The target is a DUF4180 domain-containing protein from Blastopirellula: MDIRFEFELEEQLLVATTSGGWKSSQDSGLGFNKIREVAQRHQRERVLWLDDATGRPISVLQSHITGEAAADAFRGVAVVYVPRYEMTPQVRQRLDFLEAVAKNRGLRGQICLEEESARQWLRTLPCSYFALCDW

The starting design is a 76-residue minibinder: MFRFRFRDRDREFSRFFRILLSFLLDAAAFPNIDFEEVFEEFFDEFLPEFRRDRDRVYRILSDLFDRFRRALRRRR

Structure prediction before any mutation:
Amino acid sequence: MDIRFEFELEEQLLVATTSGGWKSSQDSGLGFNKIREVAQRHQRERVLWLDDATGRPISVLQSHITGEAAADAFRGVAVVYVPRYEMTPQVRQRLDFLEAVAKNRGLRGQICLEEESARQWLRTLPCSYFALCDW
Amino acid sequence: MFRFRFRDRDREFSRFFRILLSFLLDAAAFPNIDFEEVFEEFFDEFLPEFRRDRDRVYRILSDLFDRFRRALRRRR
């Protein structure tokens, strides 16, 4: 796996930035688990994921596998994914399918094309979504 | 990556069937998925030993996919 991870802790948020290259759905699953582990270690239930990594064609089947893996890995965590790479129509369709698969399995998250939109969504989530509710 | 062998029929068939149903249902619910693309990849990944039966498998899965789409349309 040629993905590099950078993490920044904010008051209620883990910011994960990925760079390098995604090579397979299996690599994505390992990446999900890495991000989840860091979030759990630092008691963060909200994740902003900024992806600068270059991709490879993600097939329909691989998108399905990846969406299932994301839902499993991020159970109990709200995550917003921000792709910062060039978006072709096919890549967009694959991400939308992946998102649908993950949401159907309970993922609390979405894909946002802009970081500020992602941050706003994460800020407005009901406190009842989280075990570490902070009033 | 999933790979199945049908040597342990009870266990492998149950796992294969669950993956097949999960995948086809999710794909059928999503409007922009071309069944031919879905079938080719699924077949090459999970059923490469059955190349002689490819056309029959295609017809069976195509019919199943169409049934899922009709059922999902009725559900609203």

The site on the target is mostly helical. Val60, Leu61, Phe97, Ala100 and Val101 offer a nonpolar surface, accompanied by polar and charged residues such as Ser59, His64, Glu68, Gln93 and Arg105. The binder meets it with Ser22, Phe23 and Asp26 from helix 1, Phe30, Asn32 and Ile33 from the following loop, and Glu37, Glu41, Glu45 and Phe46 from helix 2. Binding was never measured; every structure and outcome here comes from a model that predicts structures.

What happens when the starting binder takes the swaps Met1Glu, Asp26His and Glu37Trp?

Result: The design is far less likely to bind, by the model, and cannot be placed reliably on the target. Binder Asp26 and Glu37 start out in salt bridges with target Arg105 and Arg94, while Met1 has no steady partner. Removing both acids may explain the loss, and the start remains the best design so far.

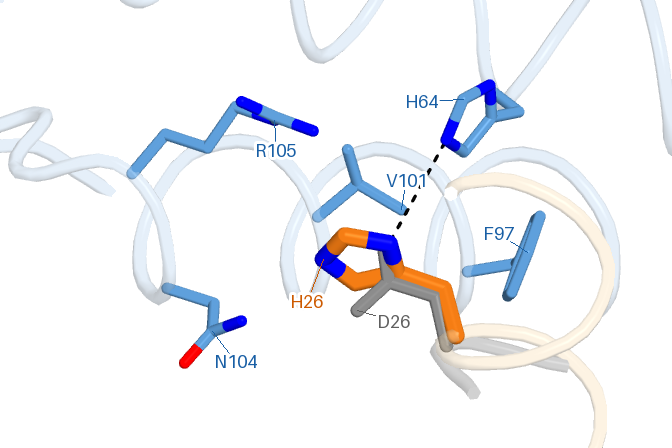
Asp26His with target His64, Phe97, Val101, Asn104 and Arg105, showing the old side chain in gray, the new in orange and target residues in blue. In every panel, a dashed line is a polar contact in that particular model; some don't hold up in repeat predictions, and the text doesn't count them.

How do Asp26Asn and Phe42Tyr fare?

Result: The pair is computed to be unfavorable. Binder Asn26 stays against target Phe97 and Val101 and hydrogen-bonds to Asn104, but gives up the bond to His64 and the salt bridge with Arg105. Binder Ser22 also loses its bond to that arginine. The new Tyr42 rests on target Leu61 and bonds to His64, apparently without making up for the missing charge.

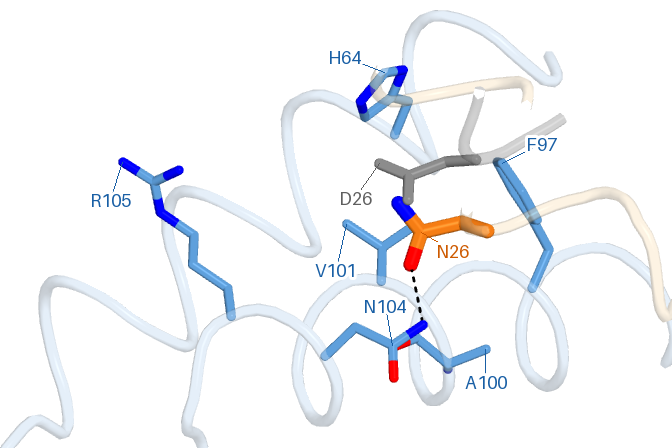
Asp26Asn among target His64, Phe97, Val101, Asn104 and Arg105.

What about Met1Gln with Ala27Gly?

Result: By the model, this design is less likely to bind than the start. Binder position 1 still has no steady contact and position 27 still grazes target Phe97, yet the binder shifts on the target. Glycine's flexibility may loosen helix 1, though the contacts give no clear explanation.

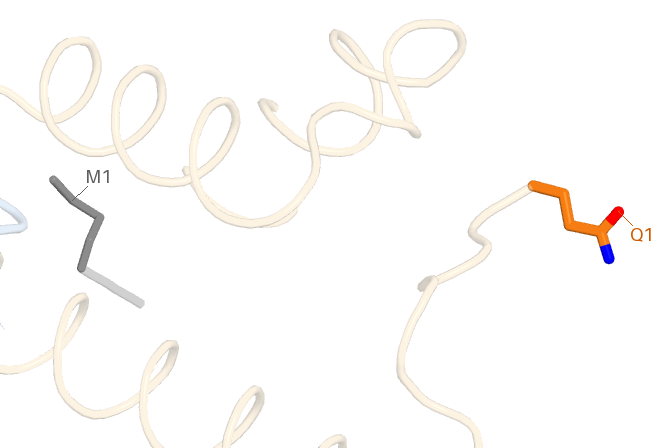
Met1Gln, with the old binder laid onto the new pose and no target residue near enough to draw.

And if Ala27Lys comes with Phe2Gln?

Result: These swaps are computed to be strongly unfavorable, leaving no dependable bound arrangement. Binder Phe2 has no steady contact to lose, while Ala27 lies at the edge of target Phe97. A long, charged lysine may suit that nonpolar neighbor poorly, but its effect is not isolated.

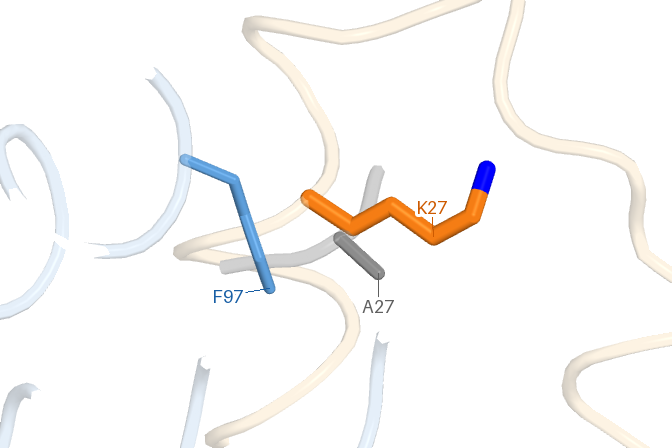
Ala27Lys beside target Phe97.

What do Ser22His and Phe30Tyr do?

Result: The binder becomes less likely to bind, by the model. Its His22 keeps a backbone hydrogen bond to target His64 but lacks serine's bonds to Glu68 and Arg105. Its Tyr30 still lies against target Asp96 and Phe97 but loses Ala100. Each swap gives something up, so either could be responsible.

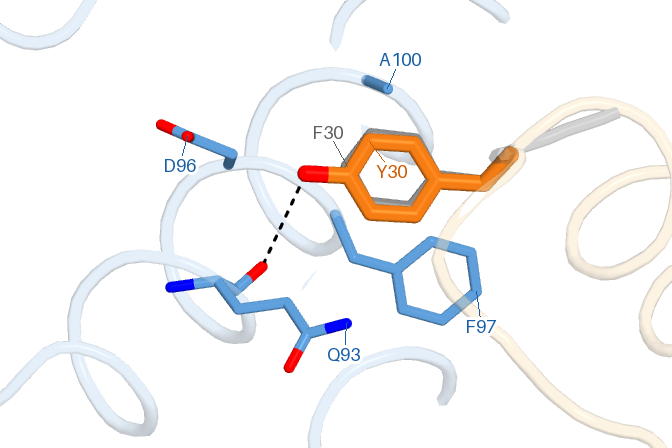
Phe30Tyr with target Gln93, Asp96, Phe97 and Ala100.

How does a design with Phe2Leu, Ile33Thr and Glu37Trp compare with the start?

Result: It is computed to be unfavorable. Binder Ile33 sits against target Val60 and Phe97, whereas the smaller, polar threonine holds neither. Binder Trp37 touches target Val60, Gln93 and Arg94, and the salt bridge to Arg94 passes to binder Glu41. Position 2 stays out of contact. Lost nonpolar packing is a plausible cost, as are hydrogen bonds lost by binder Ser22 and Asn32.

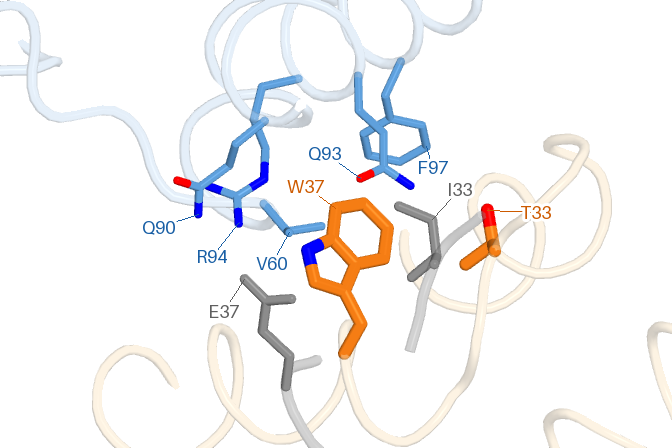
Glu37Trp and Ile33Thr with target Val60, Gln90, Gln93, Arg94 and Phe97.

What if two acids become leucines, through Asp26Leu and Glu41Leu?

Result: By the model, the design is far less likely to bind, and its placement is uncertain. Both acids touch nonpolar target residues, but leucine cannot reproduce their polar links: binder Asp26 to target His64 and Arg105, and binder Glu41 to target Ser59. Added hydrophobicity seems a poor substitute.

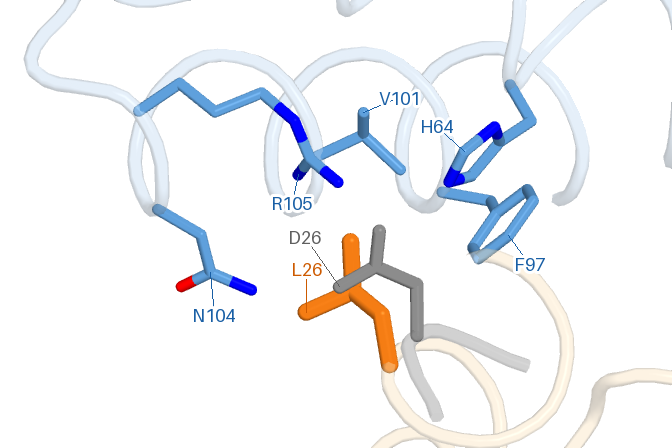
Asp26Leu laid onto the earlier pose, with target His64, Phe97, Val101, Asn104 and Arg105.

What comes of Ser22Arg with Asn32Glu?

Result: The pair is computed to be favorable. Binder Arg22 replaces serine's hydrogen bonds with a salt bridge to target Glu68, despite approaching the like charge of Arg105. Binder Glu32 keeps asparagine's packing and backbone bond to target Gln93. The new charge pair is the likelier explanation, although neither swap is tested alone. Both carry forward in the best design so far.

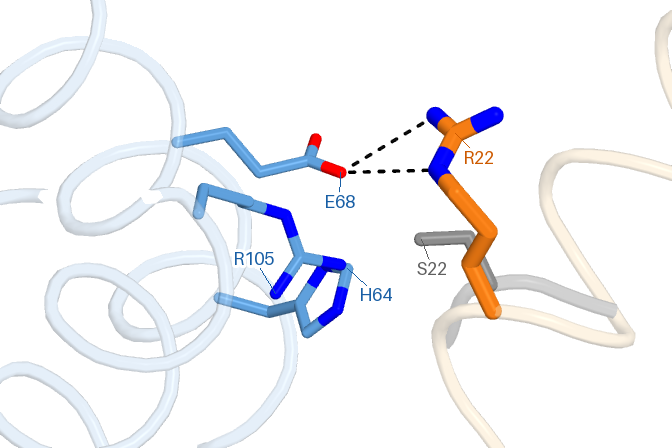
Ser22Arg with target His64, Glu68 and Arg105.

From there, what do Glu32Ala, Glu41Leu and Phe46Gln bring?

Result: This design is much less likely to bind, by the model. Binder Ala32 preserves the contacts with target Gln93, which suggests the trouble lies in helix 2. There, Leu41 touches target Ser59 without a hydrogen bond, and target Leu61 loses binder residues 41 and 45 while Gln46 only brushes it.

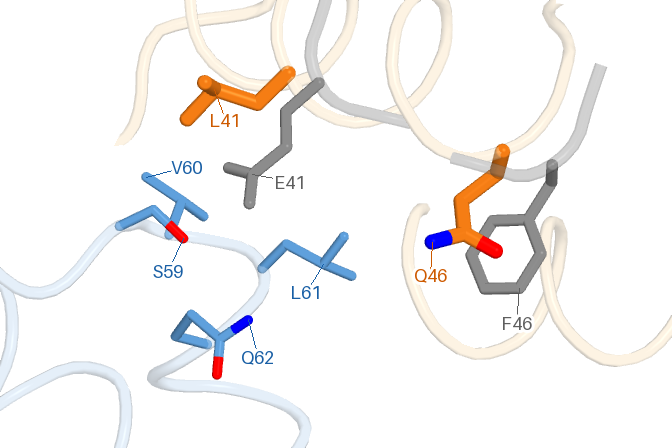
Glu41Leu and Phe46Gln with target Ser59, Val60, Leu61 and Gln62.

How about Phe30Arg, Val38Phe and Glu41Leu?

Result: The combination is computed to be strongly unfavorable, and the binder shifts. Its Arg30 leaves target Asp96 and Phe97 and comes near the positive Lys103. Its Phe38 reaches target Phe97, but Leu41 moves from target Ser59 and Leu61 to Gln93. Charge repulsion and the loss of the original contacts may both contribute.

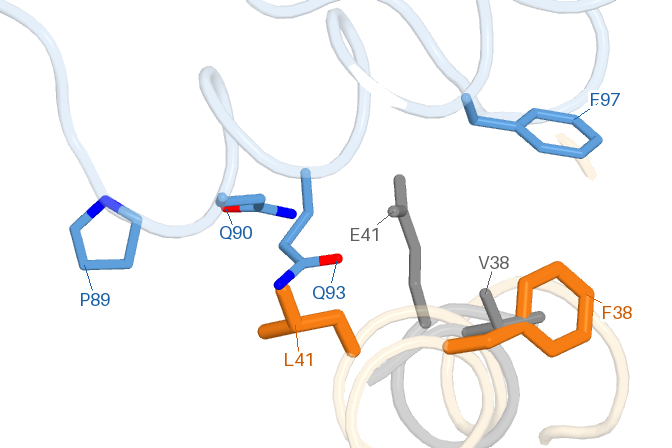
Glu41Leu and Val38Phe with target Pro89, Gln90, Gln93 and Phe97, the old binder laid onto the new pose.

What follows from Leu20Val, Glu32Asp and Arg51Pro?

Result: The design is more likely to bind, by the model, and all three swaps join the best design so far. Binder positions 20 and 51 have no steady target contact before or after, and the shorter Asp32 only skims target Gln93. Binder Phe42 takes over from Phe23 and Phe46 against target Leu61, while binder Glu37 loses its salt bridge. These contacts do not readily explain the gain.

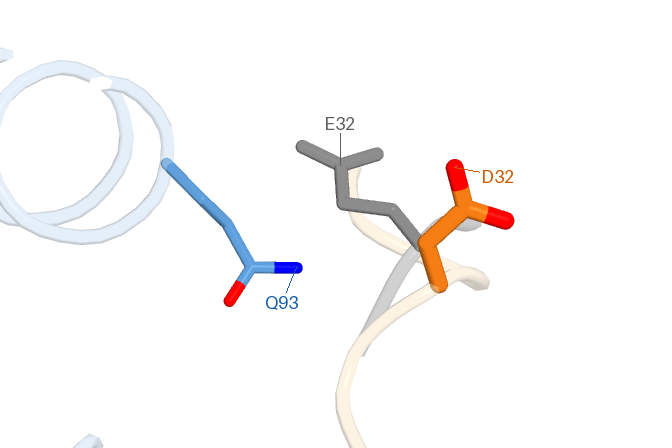
Glu32Asp beside target Gln93.

What is the effect of adding Ala27Leu and Phe42Leu?

Result: It is computed to be unfavorable. Binder Leu27 touches target Phe97, as alanine now does, but binder Phe23 loses that ring. Binder Leu42 hardly reaches target Leu61. Crowding near position 27 or a smaller side chain at 42 could outweigh the contacts gained elsewhere.

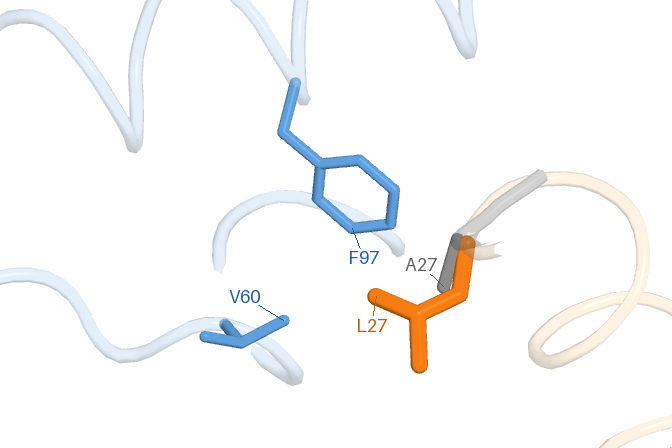
Ala27Leu with target Val60 and Phe97.

Where do Phe2Ile and Asp32Glu lead?

Result: By the model, this design is about as likely to bind as the best design so far, which is kept. Binder position 2 remains without a steady partner, and the longer Glu32 regains contact with target Gln93. That contact appears to count for little.

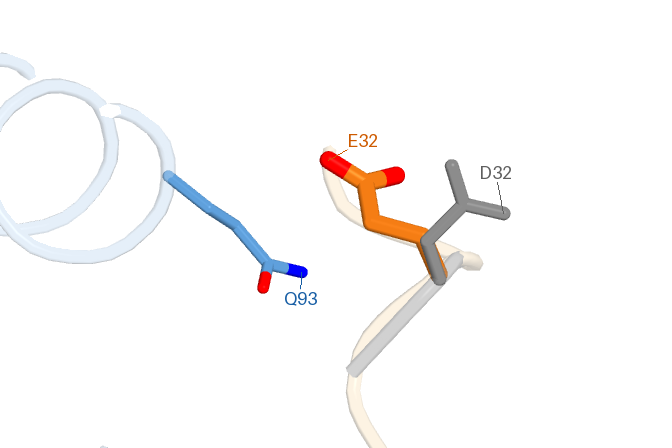
Asp32Glu beside target Gln93.

How does the binder respond to Phe23Leu and Asp32Leu?

Result: It is far less likely to bind, by the model. Binder Phe23 spans target Val60, His64 and Phe97, whereas leucine touches Leu61 and His64. Binder Leu32 gains a backbone bond to target Gln93 and binder Glu37 regains its salt bridge, but Glu41 loses its bond to target Ser59 and its hold on Leu61. A broad ring may bridge this surface better than leucine can, though the swap at 32 could contribute.

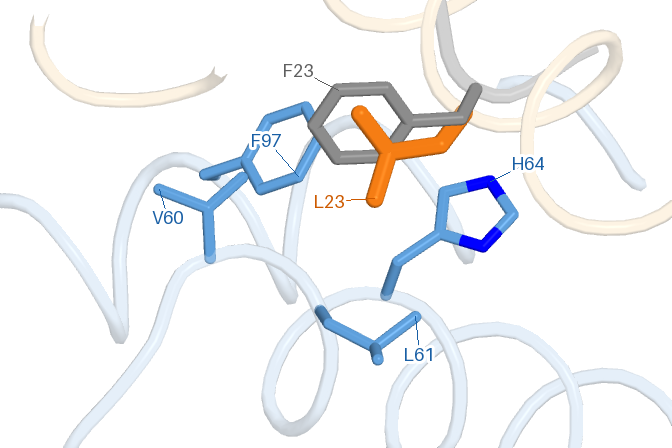
Phe23Leu among target Val60, Leu61, His64 and Phe97.

What do Met1Gly, Phe6Val and Ala27Leu do together?

Result: They are computed to be unfavorable. Binder positions 1 and 6 make no lasting target contact either way, and Leu27 remains against target Phe97. At target Leu61, binder Phe23 and Phe46 replace Phe42. The larger residue at 27 may disturb nearby packing, or Phe6Val may affect the binder's own fold.

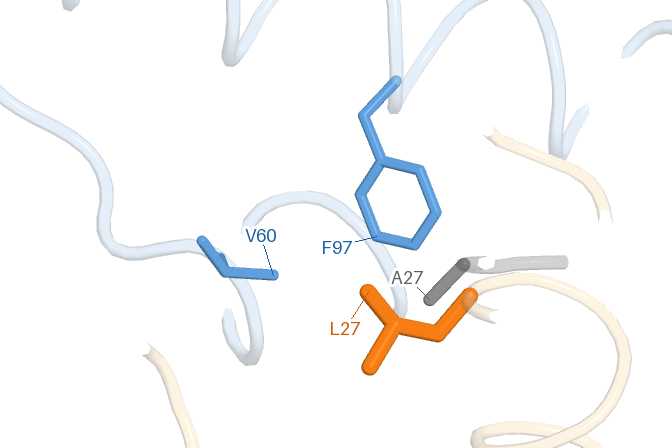
Ala27Leu next to target Val60 and Phe97.

And Ala27Leu alongside Ile19Leu and Asp32Glu?

Result: This design is less likely to bind, by the model. The contacts say little about why: binder Leu19 has no steady partner, Leu27 touches target Phe97, Glu32 grazes target Gln93, and binder Ile33 gains contact with that glutamine. Still, every design carrying Ala27Leu falls behind, which suggests that alanine fits better.

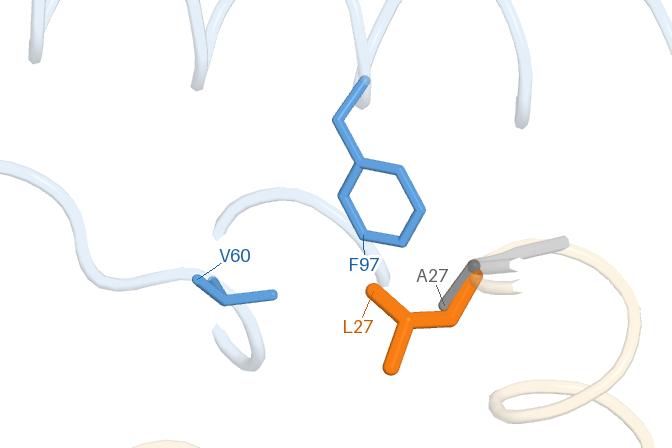
Ala27Leu shown with target Val60 and Phe97.

What happens when Phe2Ile is paired with Phe42Leu?

Result: The pair is computed to be strongly unfavorable. Binder Leu42 loses hold of target Leu61, although binder Phe23 picks up contact there. Phe2Ile makes no steady contact and appeared earlier in a neutral design, so losing the ring at 42 is the more probable cause.

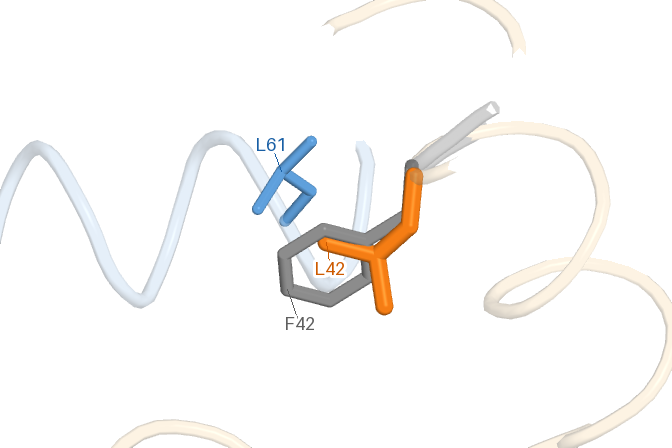
Phe42Leu beside target Leu61.

What about two lysines, from Phe30Lys and Glu41Lys?

Result: By the model, the design is much less likely to bind, and no trustworthy complex emerges. The swaps remove the binder ring lying against target Asp96, Phe97 and Ala100 and reverse the charge of the side chain bonded to target Ser59. Either could unsettle the interface.

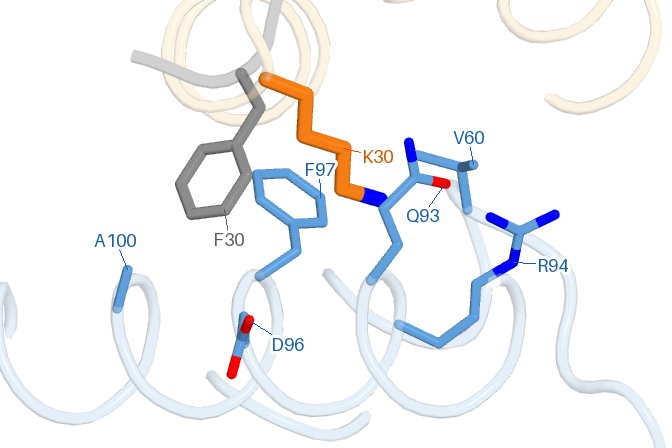
Phe30Lys laid onto the earlier pose, with target Val60, Gln93, Arg94, Asp96, Phe97 and Ala100.

How do Asp26Gln and Ala27His fare?

Result: They are computed to be strongly unfavorable, with the binder's position left unresolved. Binder Asp26 bonds to target His64 and Asn104 and pairs with Arg105, and a longer, neutral glutamine cannot supply that salt bridge. Histidine also adds bulk beside target Phe97, which may compound the loss.

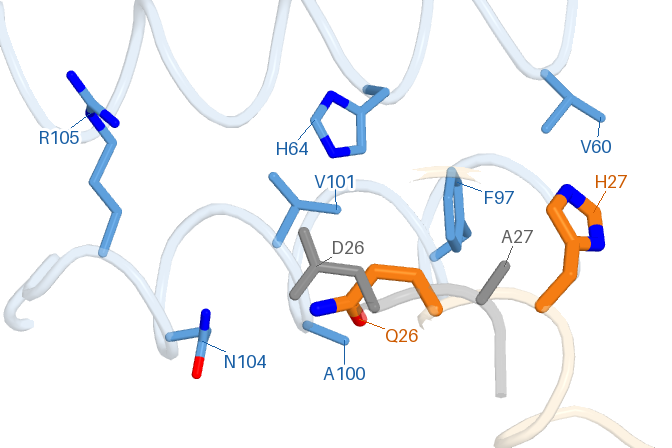
Asp26Gln and Ala27His with target His64, Phe97, Val101, Asn104 and Arg105.

The best design overall carries Leu20Val, Ser22Arg, Asn32Asp (by way of glutamate) and Arg51Pro, and by the model it is far more likely to bind than the start. Its sequence is: MFRFRFRDRDREFSRFFRIVLRFLLDAAAFPDIDFEEVFEEFFDEFLPEFPRDRDRVYRILSDLFDRFRRALRRRR

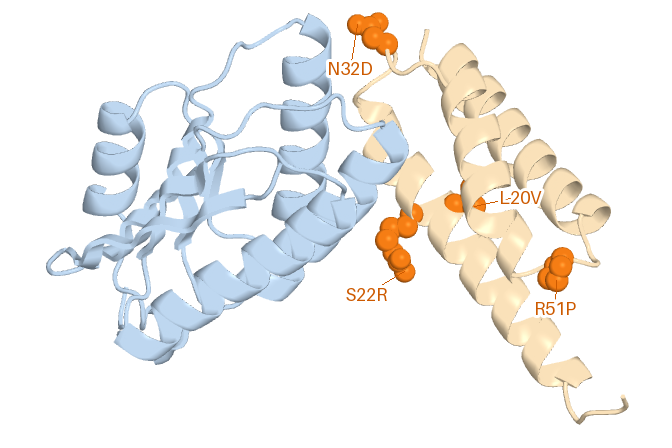
The final complex, with the target in pale blue, the binder in pale orange and side chains that differ from the start as orange spheres.

So what does this target want from a binder? The final interface is predicted with confidence, though the swaps always come in groups, so preferences at single positions are inferences. On binder helix 1, the predictions favor complementary charges: Arg22 for target Glu68, and a short, acidic Asp26 for target Arg105, His64 and Asn104. Every design that replaces Asp26 does worse, even with the similarly shaped asparagine.

Around target Phe97 and Val60, the predictions favor a nonpolar cluster of aromatic Phe23 and Phe30, branched Ile33 and small Ala27 on the binder, with Val38 alongside. On binder helix 2, they favor Phe42 and Glu45 against target Leu61, and Glu41, which both touches that leucine and hydrogen-bonds to target Ser59. Binder position 32 appears to accept either acid.

The predictions weigh against leucine at binder positions 23, 41 or 42, positive charge at 30 or 41, threonine at 33, and either glycine or added bulk at 27. Overall, they favor covering the target's nonpolar surface with aromatic rings while keeping a matching partner for the polar groups beside it.